Q: The target is a large polyvalent protein-associated domain-containing protein from Bacteroidales.

Target sequence: MRINKEEIPRGDTPEEIKKRSDIIWSFYQEWKTENPNQRVYNHRLKDYINVRKISIDETARHASKKYLSTLAVLQLDAILACAKLIKTGKTEKRANQQEFKAMLVMLYECPGIGTVKLLVGIRHKTLLKVQYCITALEVE

Starting nanobody, numbered sequentially along the chain: QVQLQESGGGLVQPGGSLRLSCAASGDVSSIIIVGWYRQSPGKQRELVATITSTGYAKHVYSVKGRFTISRENAKNAWYLQMNSLKPEDTGVYYCHADLKGDGESWGQGTQVTVSS

Backbone model:
Amino acid sequence: MRINKEEIPRGDTPEEIKKRSDIIWSFYQEWKTENPNQRVYNHRLKDYINVRKISIDETARHASKKYLSTLAVLQLDAILACAKLIKTGKTEKRANQQEFKAMLVMLYECPGIGTVKLLVGIRHKTLLKVQYCITALEVE
Amino acid sequence: QVQLQESGGGLVQPGGSLRLSCAASGDVSSIIIVGWYRQSPGKQRELVATITSTGYAKHVYSVKGRFTISRENAKNAWYLQMNSLKPEDTGVYYCHADLKGDGESWGQGTQVTVSS
Repeated sequence: MRINKEEIPRGDTPEEIKKRSDIIWSFYQEWKTENPNQRVYNHRLKDYINVRKISIDETARHASKKYLSTLAVLQLDAILACAKLIKTGKTEKRANQQEFKAMLVMLYECPGIGTVKLLVGIRHKTLLKVQYCITALEVE
Repeated sequence: QVQLQESGGGLVQPGGSLRLSCAASGDVSSIIIVGWYRQSPGKQRELVATITSTGYAKHVYSVKGRFTISRENAKNAWYLQMNSLKPEDTGVYYCHADLKGDGESWGQGTQVTVSS
């Protein structure tokens, strides 16, 4: 089921954004079958980053808004394994972040794309690290 | 809540065709993506095809060109058209839906047997 880069629309119409969201959902369905534990060991944190329903929903919602962010999602394994922690921040009250006590801001230099930001939530009680969203940082 | 029910399985000879159906009831507007999965005896359940609410369909390489996932919007139904069936396609086929929020739903499965 590999997703070809040519399938990803480049524009910003609502239809194109919805198409990019669909591509992200389809990518994650295949990724879950290849990764039944739904987690990736991050070499910089020396801990697992978990992928859950919120990871897919938030990534599809945010990354779909930009072509480069959607393209970055296709390198999910490399991003989760190799991103470097830059800072730990507070959760945002108006975002879907209530299950998290803190947000890790992580960066990865993604070949062919540039700098990618990975947000990772730390759950209350369990302290599990859960992918929240992925976005490409643009120089503007 | 969403309930899924598969139908259309059966016994067929190699080279034959079957059409599987998946009917949804309940909060069907919450469905984001539907997939067909299959499980052969002694093996893990594997993805076969997916289709999103906007009709974006993908198939695994082993069935590409032989199987086609589709949706009938008016009936809240999804289909898997299976052509050129092979013995290795034998297994239980499941319909699956990912839902808005935290939910998912699986059907009970339908047996497909490809044997001479």

A: Every structure and binding outcome here is a prediction, with no measurement behind it.

Q: The first step mutates K to Y at position 58, in the nanobody's CDR2. The lysine touches target M1 and forms a salt bridge with E7. What happens?

A: Predicted affinity is much lower, and no reliable pose emerges. Tyrosine has no positive charge to pair with E7, which probably matters.

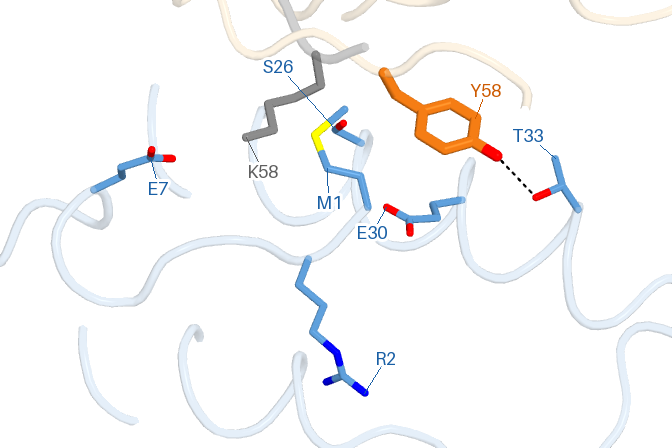
K to Y at position 58 near target M1 and E7, with the old side chain gray, the new one orange and target residues blue. These views use one predicted model apiece and draw its polar contacts as dashes; the text counts only contacts that most of the models share.

Q: Next is Y to F at position 56, also in CDR2. The tyrosine hydrogen-bonds to target E7 and lies against K19, D22, I23 and S26.

A: This is predicted to impair binding. Phenylalanine keeps the packing but loses the bond to E7, suggesting that the hydroxyl contributes.

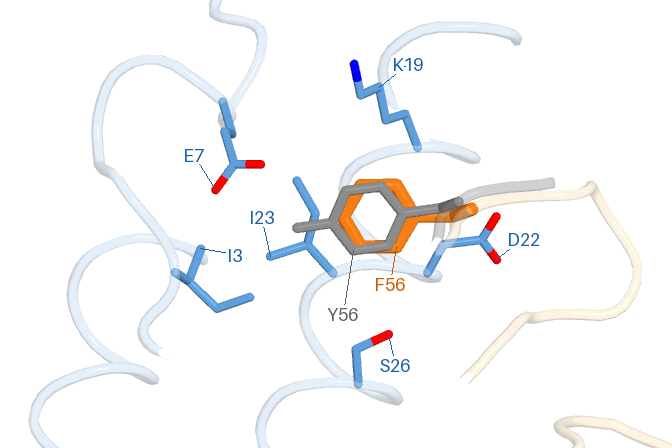
Y to F at position 56, with target E7, K19, D22, I23 and S26.

Q: What about Y to G at position 56, removing the side chain that makes those contacts?

A: Predicted affinity falls sharply, with no dependable pose. Losing the ring as well as the hydroxyl likely leaves that stretch of target helix uncovered.

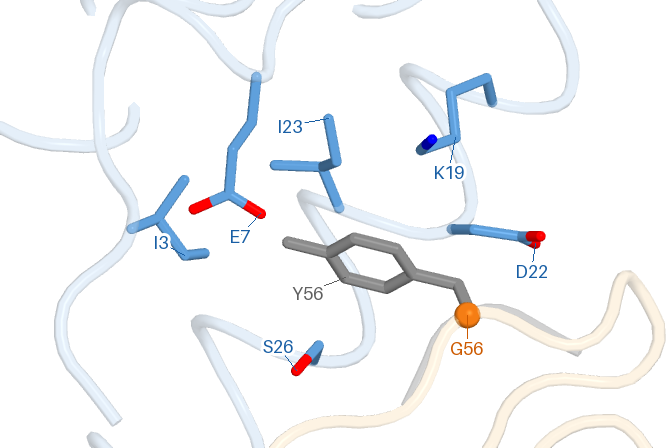
Y to G at position 56, overlaid on the template's pose, with target E7, K19, D22, I23 and S26.

Q: In CDR3, G101 hydrogen-bonds through its backbone to target K53. How does G to D at position 101 fare?

A: It is predicted to impair binding severely, and the complex becomes uncertain. The contacts don't explain why, though the loop may need a backbone shape that glycine adopts easily.

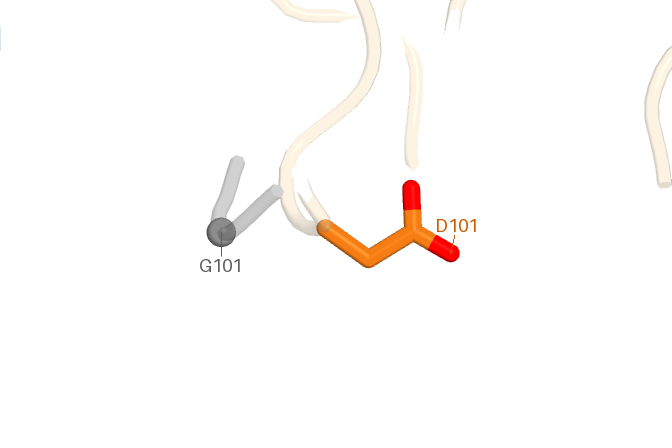
G to D at position 101, with no target residue near enough to be drawn.

Q: Back in CDR2, T54 touches target K18 and D22 and hydrogen-bonds to D22. What does T to L at position 54 do?

A: Predicted affinity is far lower, without a trustworthy pose. Leucine cannot donate a hydrogen bond, so it probably suits the carboxylate of D22 poorly.

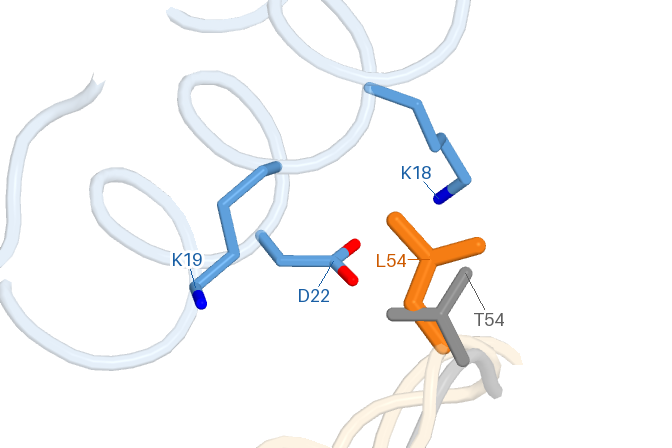
T to L at position 54, overlaid on the template's pose, with target K18, K19 and D22.

Q: And T to S at position 50, where the CDR2 threonine rests against target M1?

A: The mutation is predicted to impair binding greatly, leaving the pose unresolved. Serine lacks only a methyl group, which may support M1 or the nanobody's own strand, but the contacts hardly account for so large an effect.

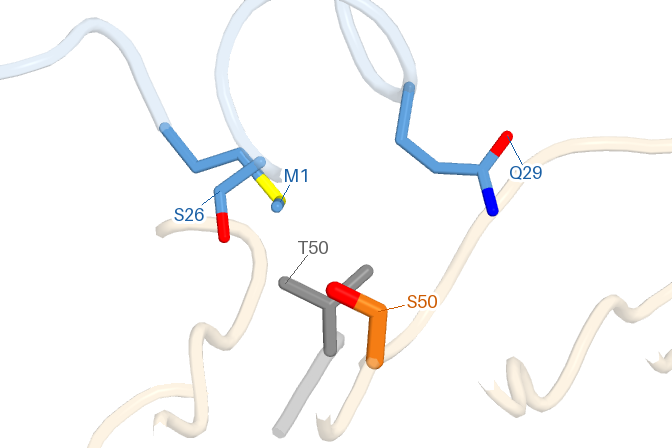
T to S at position 50, with target M1, S26 and Q29.

Q: Now K to W at position 58, replacing the lysine that meets target M1 and E7.

A: Predicted affinity drops steeply, and no convincing complex forms. As with tyrosine, a bulky neutral ring seems a poor substitute for a flexible, charged partner to E7.

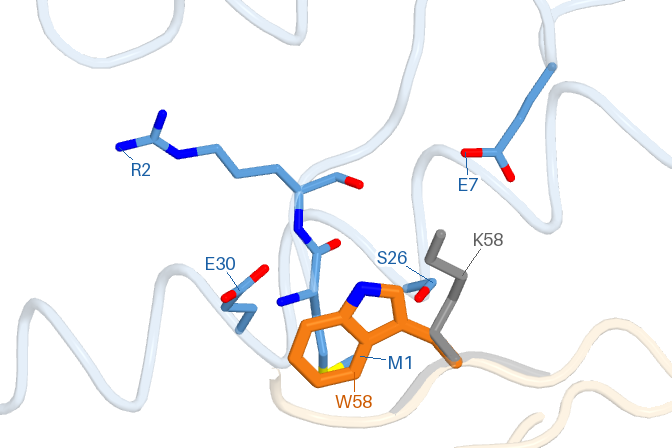
K to W at position 58, overlaid on the template's pose, with target M1, R2 and E7.

Q: T52, in CDR2, sits against target D22 and hydrogen-bonds to it. What comes of T to K at position 52?

A: This is predicted to impair binding heavily, with no settled pose. Lysine's charge complements aspartate, but its long chain may not fit so close to the helix.

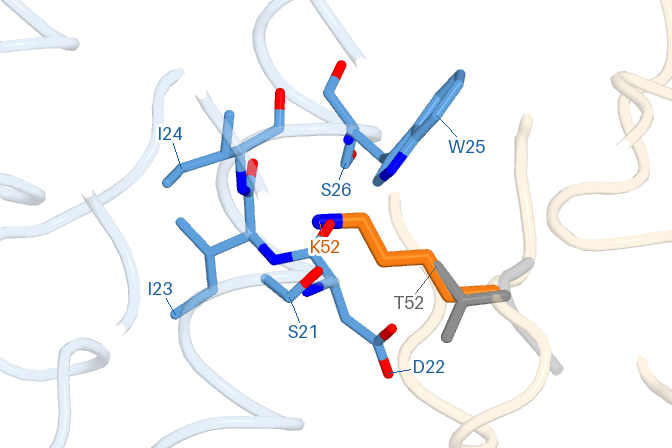
T to K at position 52, overlaid on the template's pose, with target S21, D22, W25 and S26.

Q: The next step is T to A at position 54, where the threonine touches target K18 and bonds to D22.

A: Predicted affinity is much lower, and the placement is unreliable. Both small alanine and larger leucine fare badly, which points to the missing polar contact more than to size.

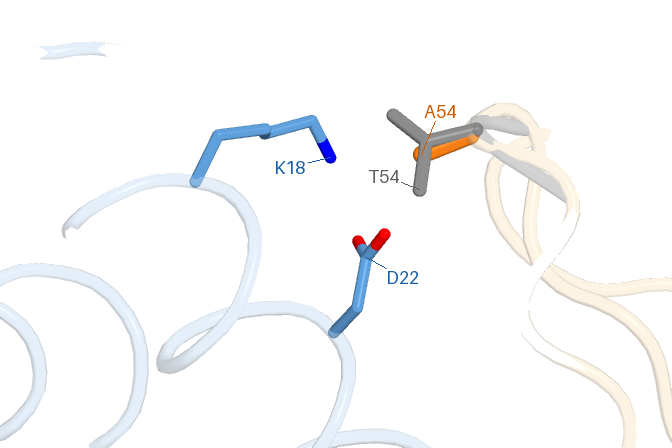
T to A at position 54, overlaid on the template's pose, with target K18 and D22.

Q: In CDR1, I33 nestles against target W25, S26 and Q29. What about I to M at position 33?

A: It is predicted to impair binding substantially, and no clear pose results. Methionine is also hydrophobic, so isoleucine's compact, branched shape is probably what counts.

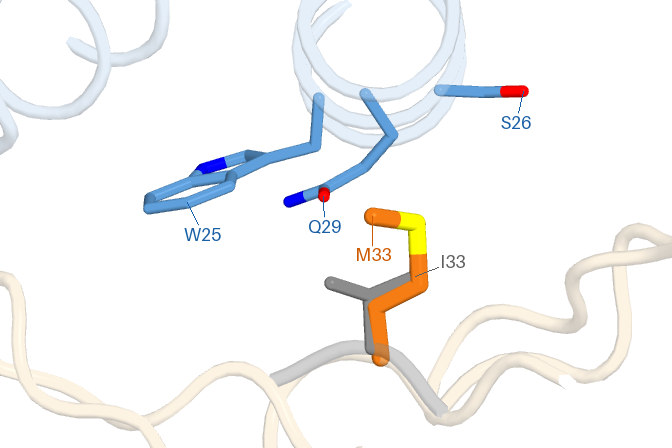
I to M at position 33, overlaid on the template's pose, with target W25, S26 and Q29.

Q: How does T to D at position 54 do, in place of the threonine contacting target K18 and D22?

A: Predicted affinity is far lower, again without a dependable pose. Aspartate might pair with K18, but it would probably repel D22 and cannot normally donate a hydrogen bond to it.

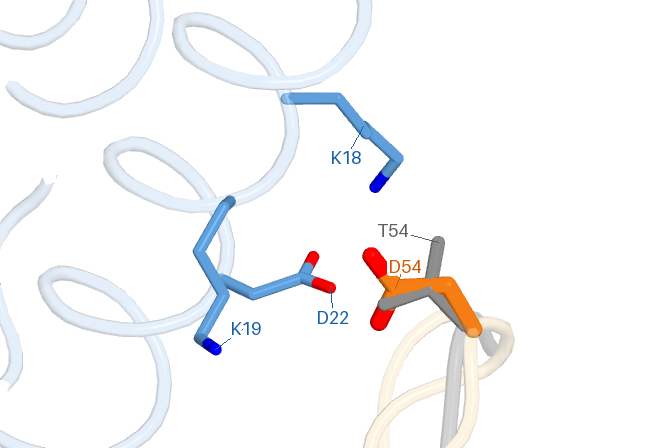
T to D at position 54, overlaid on the template's pose, with target K18, K19 and D22.

Q: Then I to F at position 33, the isoleucine lying on target W25, S26 and Q29?

A: The mutation is predicted to impair binding severely, and the pose is uncertain. The ring may be too bulky here, consistent with a need for isoleucine's shape. The template remains the starting design.

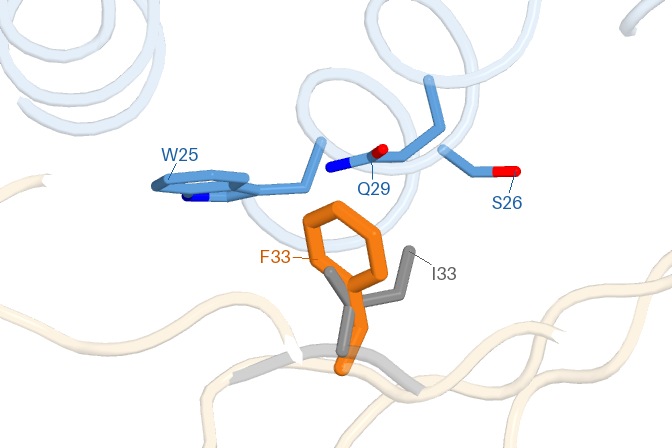
I to F at position 33, overlaid on the template's pose, with target W25, S26 and Q29.

Q: L99, in CDR3, meets target K53 through a backbone hydrogen bond. What follows from L to F at position 99?

A: Predicted affinity is higher, and this variant becomes the template. F99 keeps the backbone bond and adds no target contact, while nanobody framework residue L47 loses touch with target T33. These contacts don't explain the gain, though the ring might steady the loop.

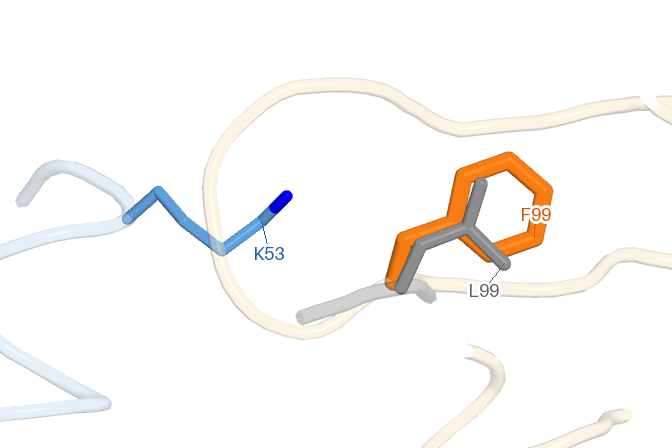
L to F at position 99, with target K53.

Q: With F99 in place, the next step is T to H at position 52, whose threonine touches and bonds to target D22.

A: This is predicted to impair binding greatly, with no credible pose. Histidine and lysine can both donate hydrogen bonds, so their shared difficulty is likely their size.

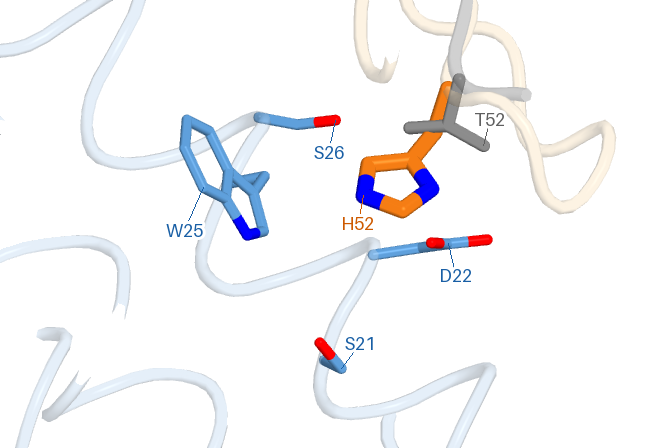
T to H at position 52, overlaid on the template's pose, with target S21, D22, W25 and S26.

Q: What about T to R at position 54? In this template, the threonine touches target K18 and hydrogen-bonds to D22.

A: It is predicted to improve binding, so R54 joins F99 in the template. Arginine lies against K18 and D22, forms a salt bridge with D22 and hydrogen-bonds to the backbone of K18. It probably helps by offering positive charge and hydrogen-bond donors, which leucine, alanine and aspartate lack, although those were tried without F99.

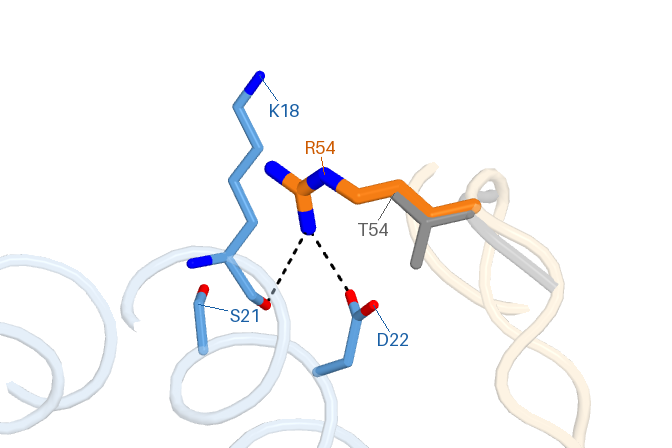
T to R at position 54, with target K18, S21 and D22.

Q: And Y to W at position 56, where the tyrosine bonds to target E7 and covers K19, D22, I23 and S26?

A: Predicted affinity is lower, so the template keeps tyrosine. Tryptophan covers the same residues but, like phenylalanine, misses the bond to E7. An aromatic ring seems to preserve the pose, with the hydroxyl adding a further contribution.

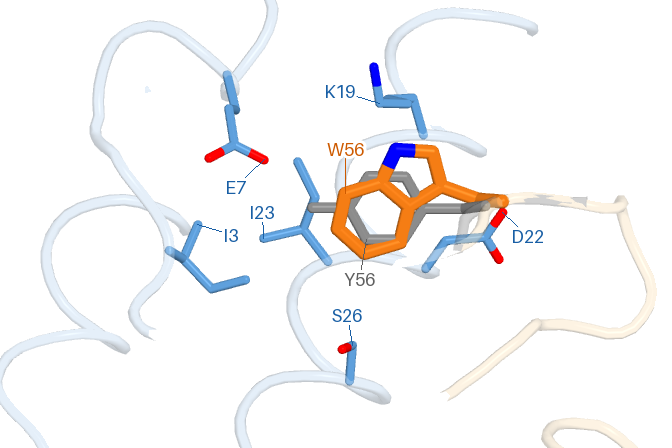
Y to W at position 56, with target E7, K19, D22, I23 and S26.

Q: Which design is best overall?

A: The one combining L to F at position 99 with T to R at position 54. Its predicted affinity is much higher than the starting design's, and its interface is modelled with confidence.

Final sequence: QVQLQESGGGLVQPGGSLRLSCAASGDVSSIIIVGWYRQSPGKQRELVATITSRGYAKHVYSVKGRFTISRENAKNAWYLQMNSLKPEDTGVYYCHADFKGDGESWGQGTQVTVSS

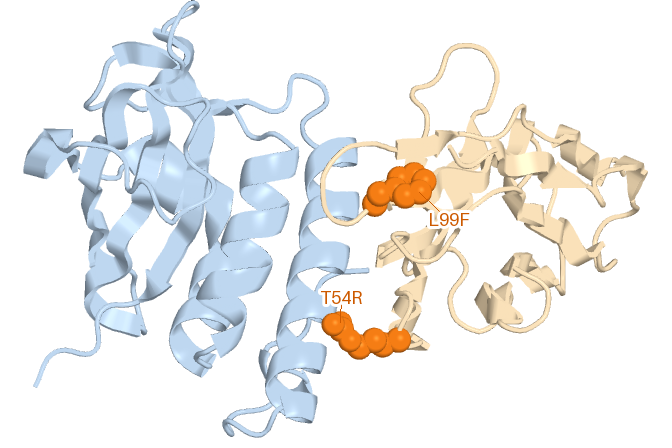
The final complex, with the target pale blue, the nanobody pale orange and the mutated side chains at positions 54 and 99 as orange spheres.

Q: What does this target want from a binder?

A: The predictions favor a CDR2 matched to the target's acidic E7 and D22. For E7, that means a positive lysine at nanobody position 58 and tyrosine at 56, whose ring also covers the helix. For D22, it means a small hydrogen-bond donor, threonine, at 52 and a long positive one, arginine, at 54. Branched side chains are favored for close packing, with I33 on target W25, S26 and Q29, and T50 on M1 and Q29.

In CDR3, the predictions favor phenylalanine at 99 and glycine at 101, which, along with G103, bond to target K53 through the backbone. Nanobody D98 forms salt bridges with target K32 and K53, though no step tests its importance.

They argue against aromatic rings at 58, larger residues at 52, nonpolar or acidic ones at 54, and aspartate at 101. Even seemingly mild swaps at 33, 50 and 56 lower predicted affinity.